The binder, a nanobody, covered a mostly helical surface of an Ltp-like helix-turn-helix domain protein, a putative surface-exposed lipoprotein from the Terrabacteria group. Methionines and tyrosines lay among arginines and glutamines on these helices, and the adjoining loops added further tyrosines and several glycines.

Target sequence: MLKEAQAELEKKQKEQEASVPVEYKNALKQADSYANRMHMSKQGVYDQLTSEYGGKFTADAAQYAIDNVKSDWNNNALEQAKRYQSMMSMSTSRIYDQLTSQYGGKFTPEEAQYAIDNLGN

Starting nanobody sequence: QVQLQESGGGLVQAGGSLRLSCTTSGLTFRRYILSWFRQAPGEEREFVGAILGSDGSTDYADSVKGRFTISRDNAKNTFYLQMNSLKTEDTAVYYCAANSGAYSRDDSDYRYWGQGTQVTVSS

Here is the predicted structure of the unmutated complex.
């Protein structure tokens, strides 16, 4: 009974995955790398996926990717802040600006503030 | 299409200086992290230094800090590695690289690469 319920759930999940376009699946794989290996912001991941100099995914595929990727966006901001502070000797004010800049991290003010608040830990 | 091309490599005596250039095309400089890496024979590729296209902030590996300087010319889409007080251990193929969205010293995080230019420092 429990094994049969688990088997039915797995079958449904495989059927749902089979219906997702390959471009959406590939966008999600790239989003995982950008977010979790490189610690990009959510907006940074979207822009990288759709960039003419990057992924060139469709807007729909990129939107699917950022809606489904699992990442800790606050921690991503903190990891970037640690690099700016330790490797580039940036002040906390410049780190905040770099994290929130549209030419930089594109983190939200809340994410950047989280990062600044946790740099001393 | 993004392209990076190094130039300025060559043979130089220890204690000498050399300036490398990386000319880029197909990228908006202020959005990119621009870095130099090097690889000596039989060794893994290692980080040399980086400059942020956004504000010109720099980072250097400890082995080159104080001797090497990275600069940029946004109008020419070119960034430079000025190498002073060269040592024989600086002998390597030097690569320029670019990435965006997140700062890293890890070469596996860089998307775009030049073909490399040889620097040989003789004693």
């Amino acid at each position: 009974m429990l094994k049969e319920a688990q088997a039915e759930l797995e079958k449904k999940q495989k059927e749902q995955e089979a219906s997702v376009p390959v471009e959406y699946k590939n966008a999600l794989k790239q989003a995982d790398s950008y977010a979790n290996r490189m610690h990009m912001s959510k907006q940074g991941v979207y822009d990288q996926l759709t960039s003419e100099y990057g992924g060139k995914f469709t807007a729909d595929a990129a939107q699917y990717a950022i809606d489904n990727v699992k990442s800790d966006w606050n921690n991503n901001a903190l990891e970037q802040a640690k690099r700016y502070q330790s490797m580039m000797s940036m002040s906390t004010s410049r780190i905040y600006d770099q994290l929130t800049s549209q030419y930089g991290g594109k983190f939200t003010p809340e994410e950047a503030q989280y990062a600044i608040d946790n740099l001393g830990n | 299409q993004v392209q990076l091309q190094e130039s300025g490599g060559g043979l130089v005596q220890a204690g000498g200086s050399l300036r490398l250039s990386c000319t880029t095309s197909g990228l908006t400089f202020r959005r990119y992290i621009l870095s130099w890496f090097r690889q000596a024979p039989g060794e893994e590729r290692e980080f040399v230094g980086a400059i942020l296209g956004s504000d010109g902030s720099t980072d250097y590996a400890d082995s080159v800090k104080g001797r090497f300087t990275i600069s940029r010319d946004n109008a020419k889409n070119t960034f430079y590695l000025q190498m002073n007080s060269l040592k024989t251990e600086d002998t390597a193929v030097y690569y320029c690289a670019a990435n965006s969205g997140a700062y890293s010293r890890d070469d596996s995080d860089y998307r775009y690469w030049g073909q490399g230019t040889q620097v040989t420092v003789s004693s």

All structures and binding effects described here were computed, not measured. Residues are numbered sequentially along each chain, without an antibody numbering scheme. At each step, a script made changes to the parent sequence, meaning the best design up to that point.

## Step 1: positions 55, 100 and 102

The binder received glutamate in place of Asp55 in CDR2, with proline in place of Ser100 and serine in place of Ala102 in CDR3. The original residues had, respectively, formed a salt bridge with target Arg94, hydrogen-bonded to target Gln48 and rested against target Met38. What these changes did was sharply reduce predicted binding. The complex could not be modeled reliably; proline may have distorted CDR3, but its effect was not isolated.

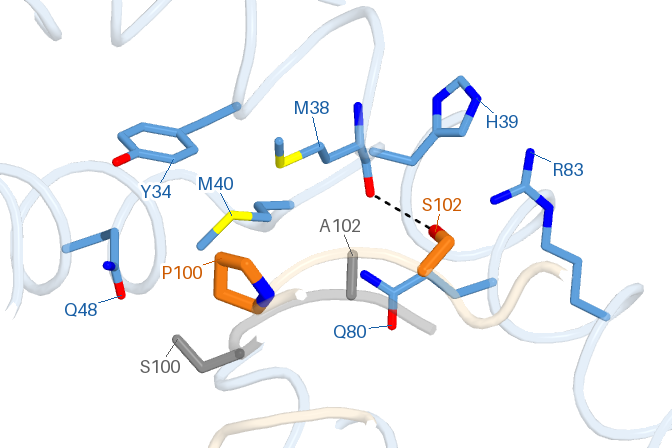
Serine in place of Ala102 and proline in place of Ser100 near target Met38, Met40 and Gln48, with old side chains gray, new ones orange and target residues blue. In every panel, a dashed line is a polar contact in that particular model; the description keeps to bonds found in a majority of the models.

## Step 2: position 52

Phenylalanine was put in place of Leu52, a CDR2 residue nestled against target Tyr84 and Met88. As modeled, this appeared to impair binding severely. No dependable binding geometry emerged, suggesting that this hydrophobic patch had too little room for a ring.

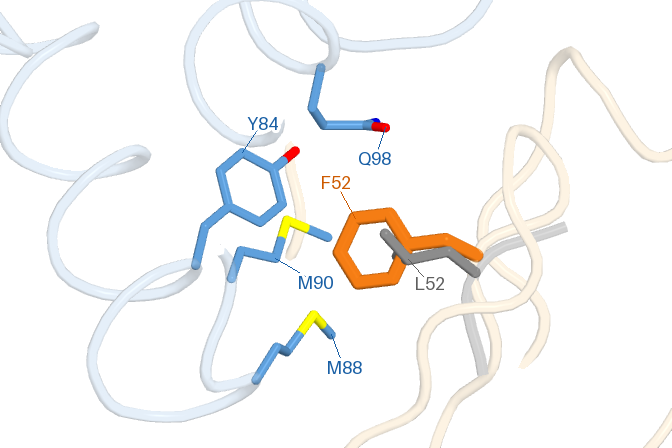
Phenylalanine in place of Leu52, with target Tyr84, Met88, Met90 and Gln98.

## Step 3: positions 31 and 108

This step introduced serine in place of Arg31 in CDR1 and glutamate in place of Ser108 in CDR3. Arg31 had lain against target Tyr103, close to target Lys106, while Ser108 had grazed target Arg37. Predicted affinity improved, and both changes were carried forward. Ser31 only brushed target Tyr103, and Glu108 only brushed target Arg37. Removing a positive charge near the lysine, adding a negative one near the arginine, or both may have helped.

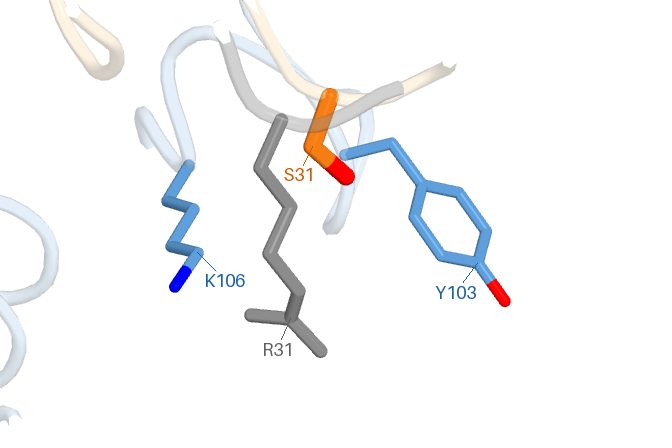
Serine in place of Arg31, with target Tyr103 and Lys106.

## Step 4: position 100

Threonine was tried in place of Ser100, which in the new parent sequence lightly touched target Met40 and Gln48. This essentially left predicted binding as it was, and the change was not kept. Threonine made the same faint contacts, although binder Arg111 lost contact with target Gly54. The site apparently tolerated an extra methyl group.

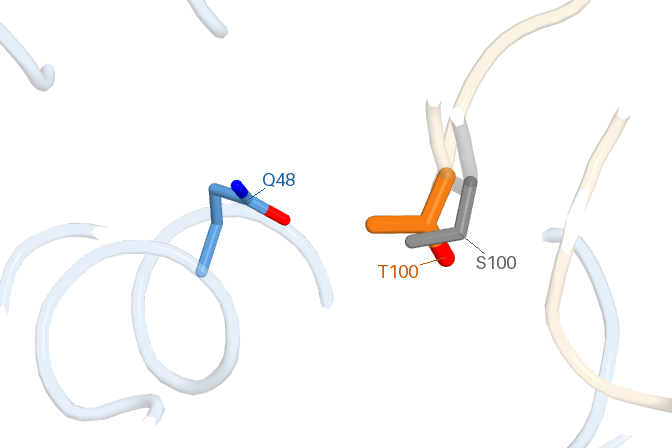
Threonine in place of Ser100, with target Gln48.

## Step 5: position 111

CDR3 received leucine in place of Arg111, which had hydrogen-bonded to target Tyr34 and leaned on target Gly54. In the model, binding appeared largely unaffected, so the parent sequence stood. Leucine settled against target Gln48, perhaps compensating for the lost arginine contacts.

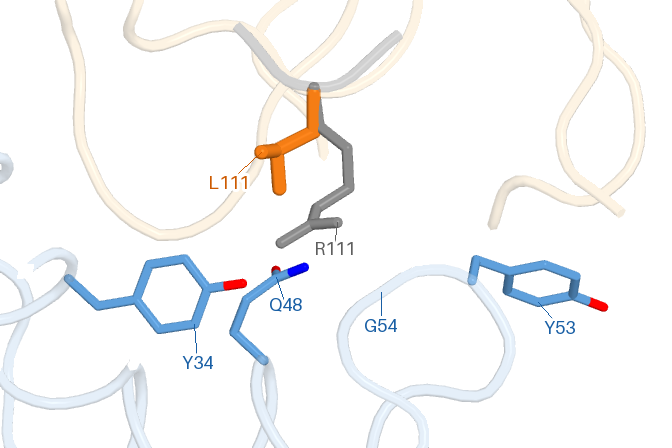
Leucine in place of Arg111, with target Tyr34, Gln48 and Gly54.

## Step 6: position 99

Arginine was put in place of Asn99, a CDR3 residue in marginal contact with target Met38 and Gln48. Predicted affinity declined from that of the parent sequence. Arginine made fuller contact with target Met38, but fitting a long, charged side chain beside a methionine may have cost more than it gained.

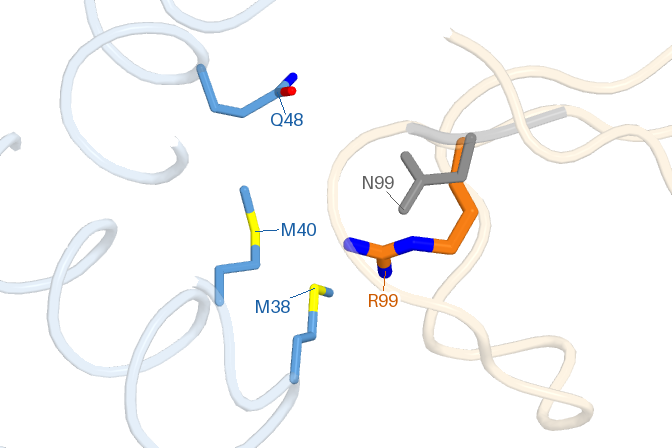
Arginine in place of Asn99, with target Met38, Met40 and Gln48.

## Step 7: position 103

The change was phenylalanine in place of the binder's Tyr103. This CDR3 residue had made backbone hydrogen bonds with target Gln80 and Arg83 and sat against target Tyr84, Met87 and Met88. Its effect was to reduce predicted binding drastically, leaving no trustworthy model of the complex. Because phenylalanine lacks only the hydroxyl, that group probably anchored the ring through hydrogen bonding.

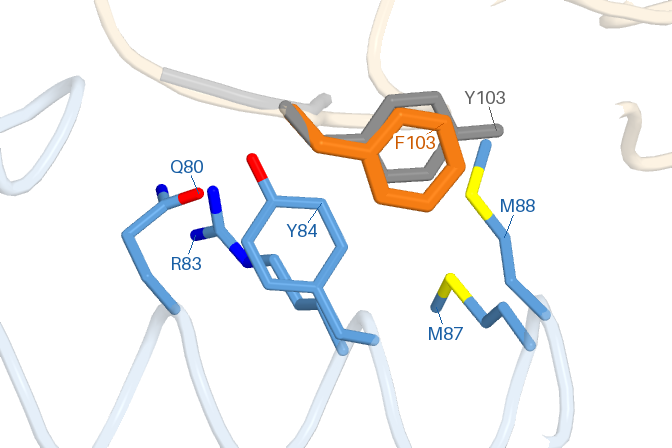
Phenylalanine in place of binder Tyr103, with target Gln80, Arg83, Tyr84, Met87 and Met88.

## Step 8: position 111

Proline was tried in place of Arg111, the binder's partner for target Tyr34 and Gly54. When modeled, it appeared to impair binding. Proline made no consistent contact with the target. Unlike leucine, it seemingly offered nothing in exchange for the arginine, and it may also have constrained the loop.

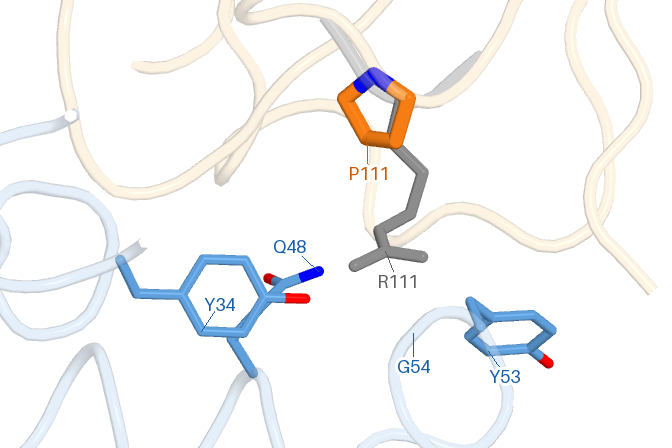
Proline in place of Arg111, with target Tyr34, Gln48 and Gly54.

## Step 9: positions 31, 102 and 111

The binder received tyrosine in place of Ser31, phenylalanine in place of Ala102 and tyrosine in place of Arg111. Ser31 had grazed target Tyr103, Ala102 had met target Met38, and Arg111 had engaged target Tyr34 and Gly54. Predicted affinity fell far below that of the parent sequence.

Yet every new ring found partners: Tyr31 lay against target Tyr103, Phe102 against target Met38, Met40, Gln80 and Arg83, and Tyr111 against target Tyr34 and Met38. These contacts did not explain the loss, although crowding was a possibility.

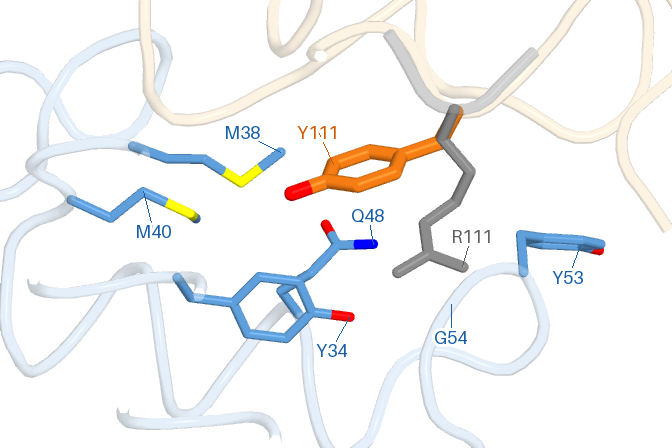
Tyrosine in place of Arg111, with target Tyr34, Met38, Met40 and Gln48.

## Step 10: positions 55 and 111

Serine in place of Asp55 was combined with leucine in place of Arg111. The aspartate had been salt-bridged to target Arg94, and the arginine had contacted target Tyr34 and Gly54. The pair left predicted binding about where it was and was not retained. Ser55 skimmed target Met90, Arg94 and Gln98, Leu111 met target Tyr34 and Gln48, and binder Tyr112 gained a hydrogen bond to target Gln48. Since leucine alone had been neutral, the salt bridge seemed dispensable in this setting.

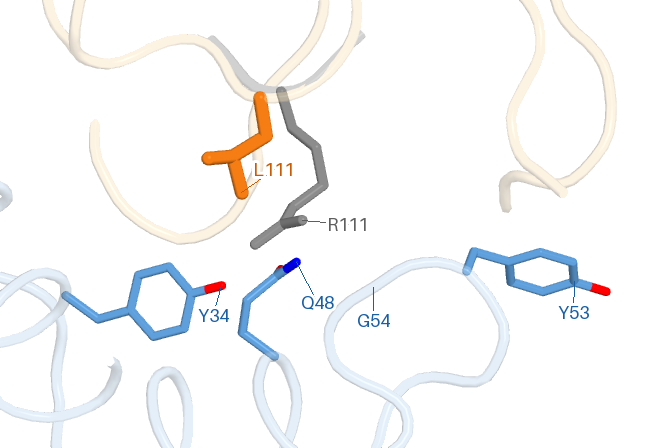
Leucine in place of Arg111, with target Tyr34, Gln48 and Tyr53.

## Step 11: position 55

Lysine was put in place of Asp55, the binder's salt-bridge partner for target Arg94. The modeled change appeared to impair binding greatly. Lys55 made a backbone hydrogen bond with that arginine, and binder Ser57 gained contact with target Met88 and Met90. Given that serine had been tolerated, repulsion between positive charges was a likelier cause than loss of the bridge alone.

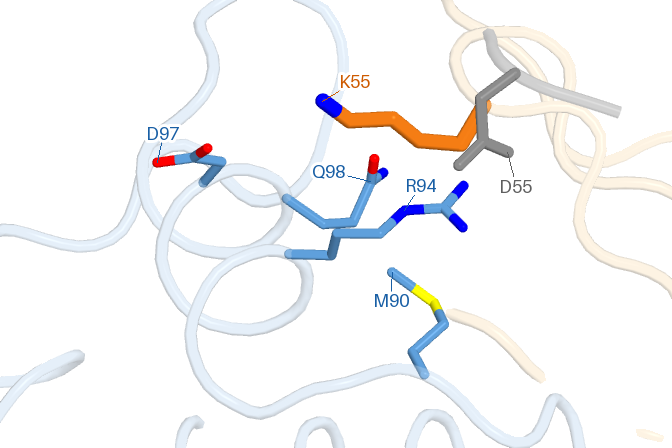
Lysine in place of Asp55, with target Met90, Arg94, Asp97 and Gln98.

## Step 12: position 57

CDR2 received isoleucine in place of Ser57, which had just reached target Met88 and Met90. Computed affinity declined relative to the parent sequence. Isoleucine pressed against both methionines and target Arg94. The added contact did not account for the decline, though a branched, nonpolar group might have hindered the arginine.

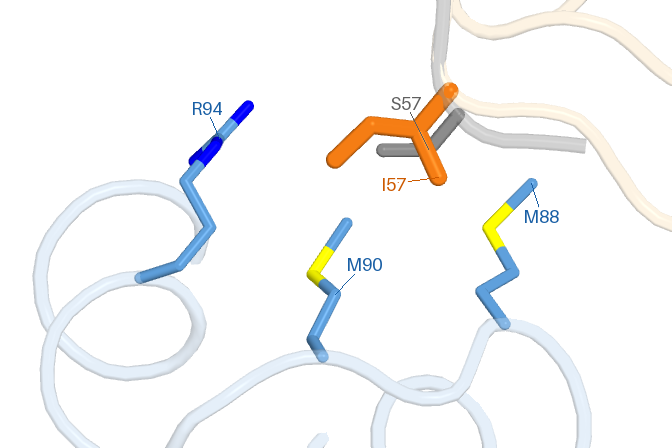
Isoleucine in place of Ser57, with target Met88, Met90 and Arg94.

## Step 13: positions 101, 103 and 109

The binder's CDR3 was given aspartate in place of Gly101, alanine in place of Tyr103 and glycine in place of Asp109. Gly101 had skimmed target Met40, Gly104 and Gly105. The tyrosine had engaged the target helix from Gln80 to Met88, while Asp109 had formed a salt bridge with target Arg37 and touched target Met38.

What the changes did together was cut predicted binding steeply, and the binder could not be placed with certainty. Losing the tyrosine may have sufficed, judging from step 7, but the other changes could also have contributed.

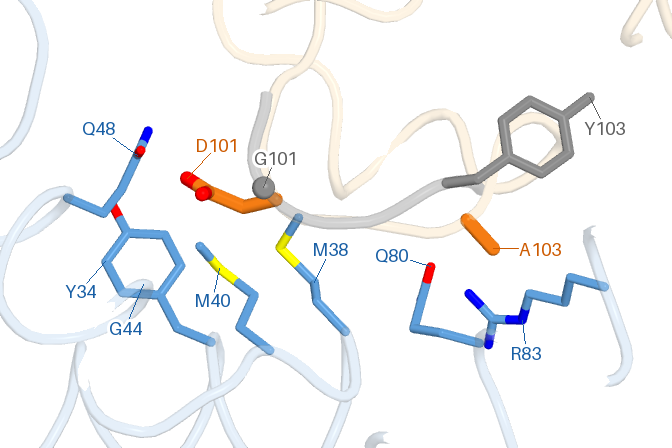
Alanine in place of binder Tyr103 and aspartate in place of Gly101, overlaid on the parent sequence's pose, with target Met38, Met40, Gln80 and Arg83.

## Step 14: position 52

Isoleucine was tried in place of Leu52, which in the parent sequence rested on target Met88. In the model, this appeared to weaken binding. Isoleucine kept the same partner, so the contacts gave no explanation. Together with the phenylalanine result, this suggested a preference for leucine's particular shape.

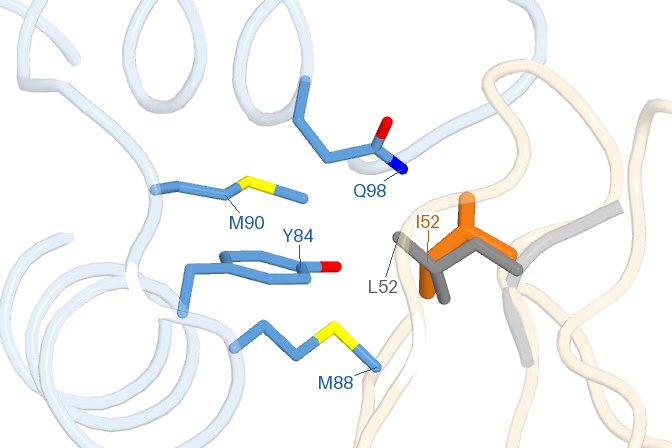
Isoleucine in place of Leu52, with target Tyr84, Met88 and Met90.

## Step 15: positions 100, 110 and 111

CDR3 received threonine in place of Ser100, isoleucine in place of Tyr110 and leucine in place of Arg111. Ser100 had brushed target Met40 and Gln48, Tyr110 had lacked a lasting target contact, and Arg111 had engaged target Tyr34 and Gly54. Predicted affinity improved over the parent sequence, and all three changes were carried forward.

Thr100 kept the light contacts and Ile110 found no regular partner. Leu111 lay against target Met38, and binder Tyr112 gained a hydrogen bond to target Gln48. Threonine and leucine had each been neutral alone, so the gain presumably arose from an indirect effect of Ile110 or from the combination.

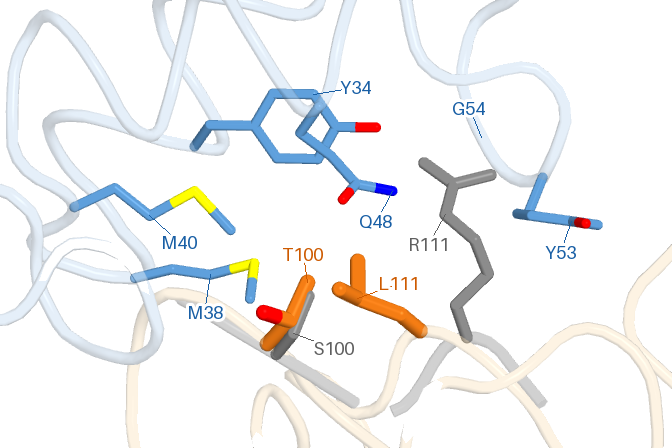
Leucine in place of Arg111 and threonine in place of Ser100, with target Tyr34, Met38, Met40 and Gln48.

## Step 16: positions 58, 100 and 108

The changes were serine in place of Thr58 in CDR2, proline in place of Thr100 and proline in place of Glu108. Thr58 had grazed target Met87 and Met88, Thr100 had grazed target Met40 and Gln48, and Glu108 had made a backbone hydrogen bond with target Arg37. Their net effect was to reduce predicted binding substantially.

The new residues kept most of those contacts. Elsewhere, binder Leu52 reached target Gln98 and binder Leu111 reached target Gln48, but binder Ala102 lost target Met38. Proline may have reshaped CDR3, as suspected in step 1, though it was again not isolated.

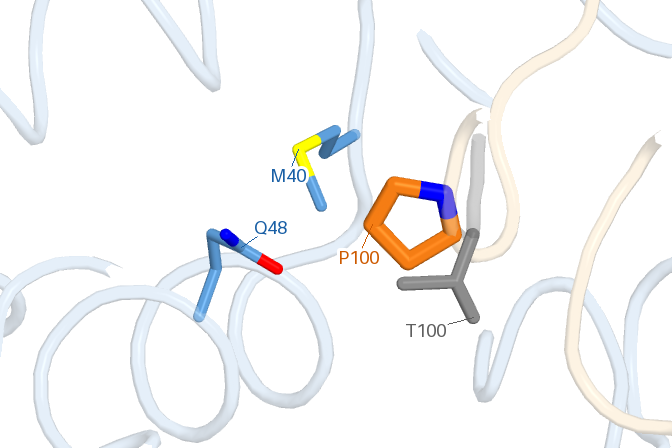
Proline in place of Thr100, with target Met40 and Gln48.

## Step 17: positions 59, 105 and 111

This step introduced phenylalanine in place of Asp59 in CDR2, with isoleucine in place of Arg105 and phenylalanine in place of Leu111 in CDR3. Asp59 had covered target Met87 and Met88, Arg105 target Met87, and Leu111 target Met38. As modeled, the changes appeared to impair binding severely. No credible arrangement of the complex resulted, so the cause was unclear, but hydrophobic character alone seemed insufficient to suit these methionines.

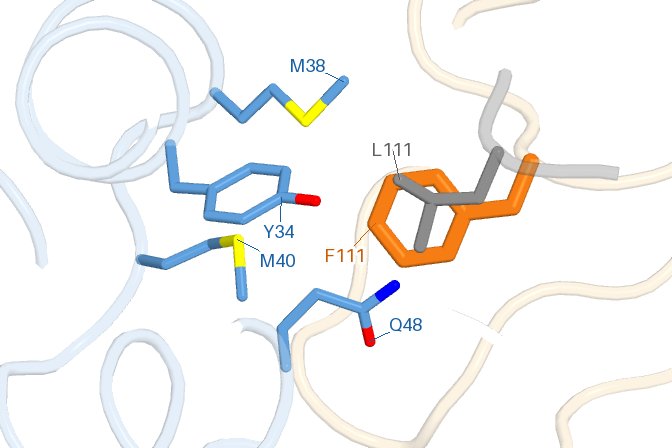
Phenylalanine in place of Leu111, with target Tyr34, Met38, Met40 and Gln48.

## Step 18: position 32

Leucine was put in place of Tyr32, a CDR1 residue without a persistent target contact. Predicted affinity improved over the parent sequence, and the change was kept. Leu32 likewise had no stable partner, but binder Gly26 gained a backbone hydrogen bond with target Tyr53, binder Leu27 settled against that tyrosine, and binder Thr28 met target Tyr103. The smaller side chain probably let CDR1 rearrange toward the target.

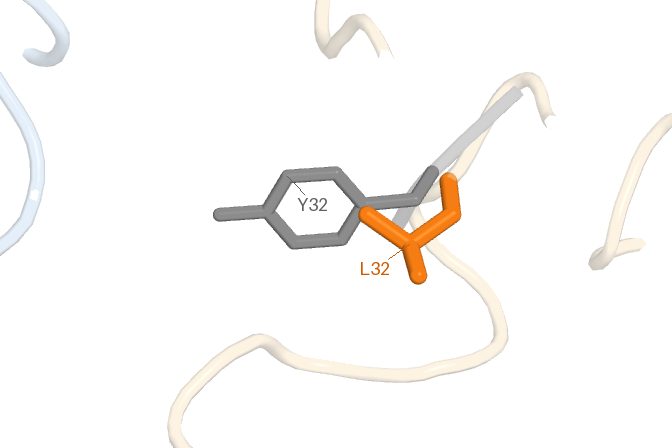
Leucine in place of Tyr32, with no target residue near enough to be drawn.

## The resulting design and the target's preferences

The best design came from step 18. It carried serine in place of Arg31, leucine in place of Tyr32, threonine in place of Ser100, glutamate in place of Ser108, isoleucine in place of Tyr110 and leucine in place of Arg111. Its interface was modeled with confidence, and its predicted binding was far better than that of the starting nanobody.

Final sequence: QVQLQESGGGLVQAGGSLRLSCTTSGLTFRSLILSWFRQAPGEEREFVGAILGSDGSTDYADSVKGRFTISRDNAKNTFYLQMNSLKTEDTAVYYCAANTGAYSRDDEDILYWGQGTQVTVSS

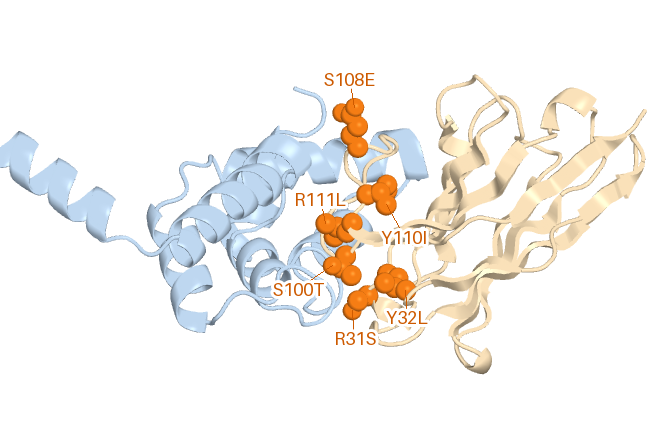
The whole final complex, with the target pale blue, the binder pale orange and side chains that differ from the start as orange spheres.

The predictions favored a binder with tyrosine at 103, hydroxyl included, and leucine at 52, both set against target Tyr84 and Met88. Around them, binder Asp59 and Arg105 covered target Met87, Ala102 met target Met38, and Asp109 paired with target Arg37, although these four were changed only in combinations. Aspartate or serine suited binder position 55 beside target Arg94, serine or threonine suited 100, and leucine or arginine suited 111. Serine at 31 with glutamate at 108 appeared to fit the target's nearby positive charges. Residues without direct contact also featured: Leu32 seemed to help CDR1 reach target Tyr53 and Tyr103, and Ile110 belonged to a favorable combination.

The predictions disfavored a positive charge at binder position 55, arginine at 99, isoleucine at 57, proline at 111 and every replacement tried at 52 or 103. Combinations that brought proline to position 100 or added several aromatic rings also fared poorly. On this surface, side-chain shape and charge appeared to matter more than added contact.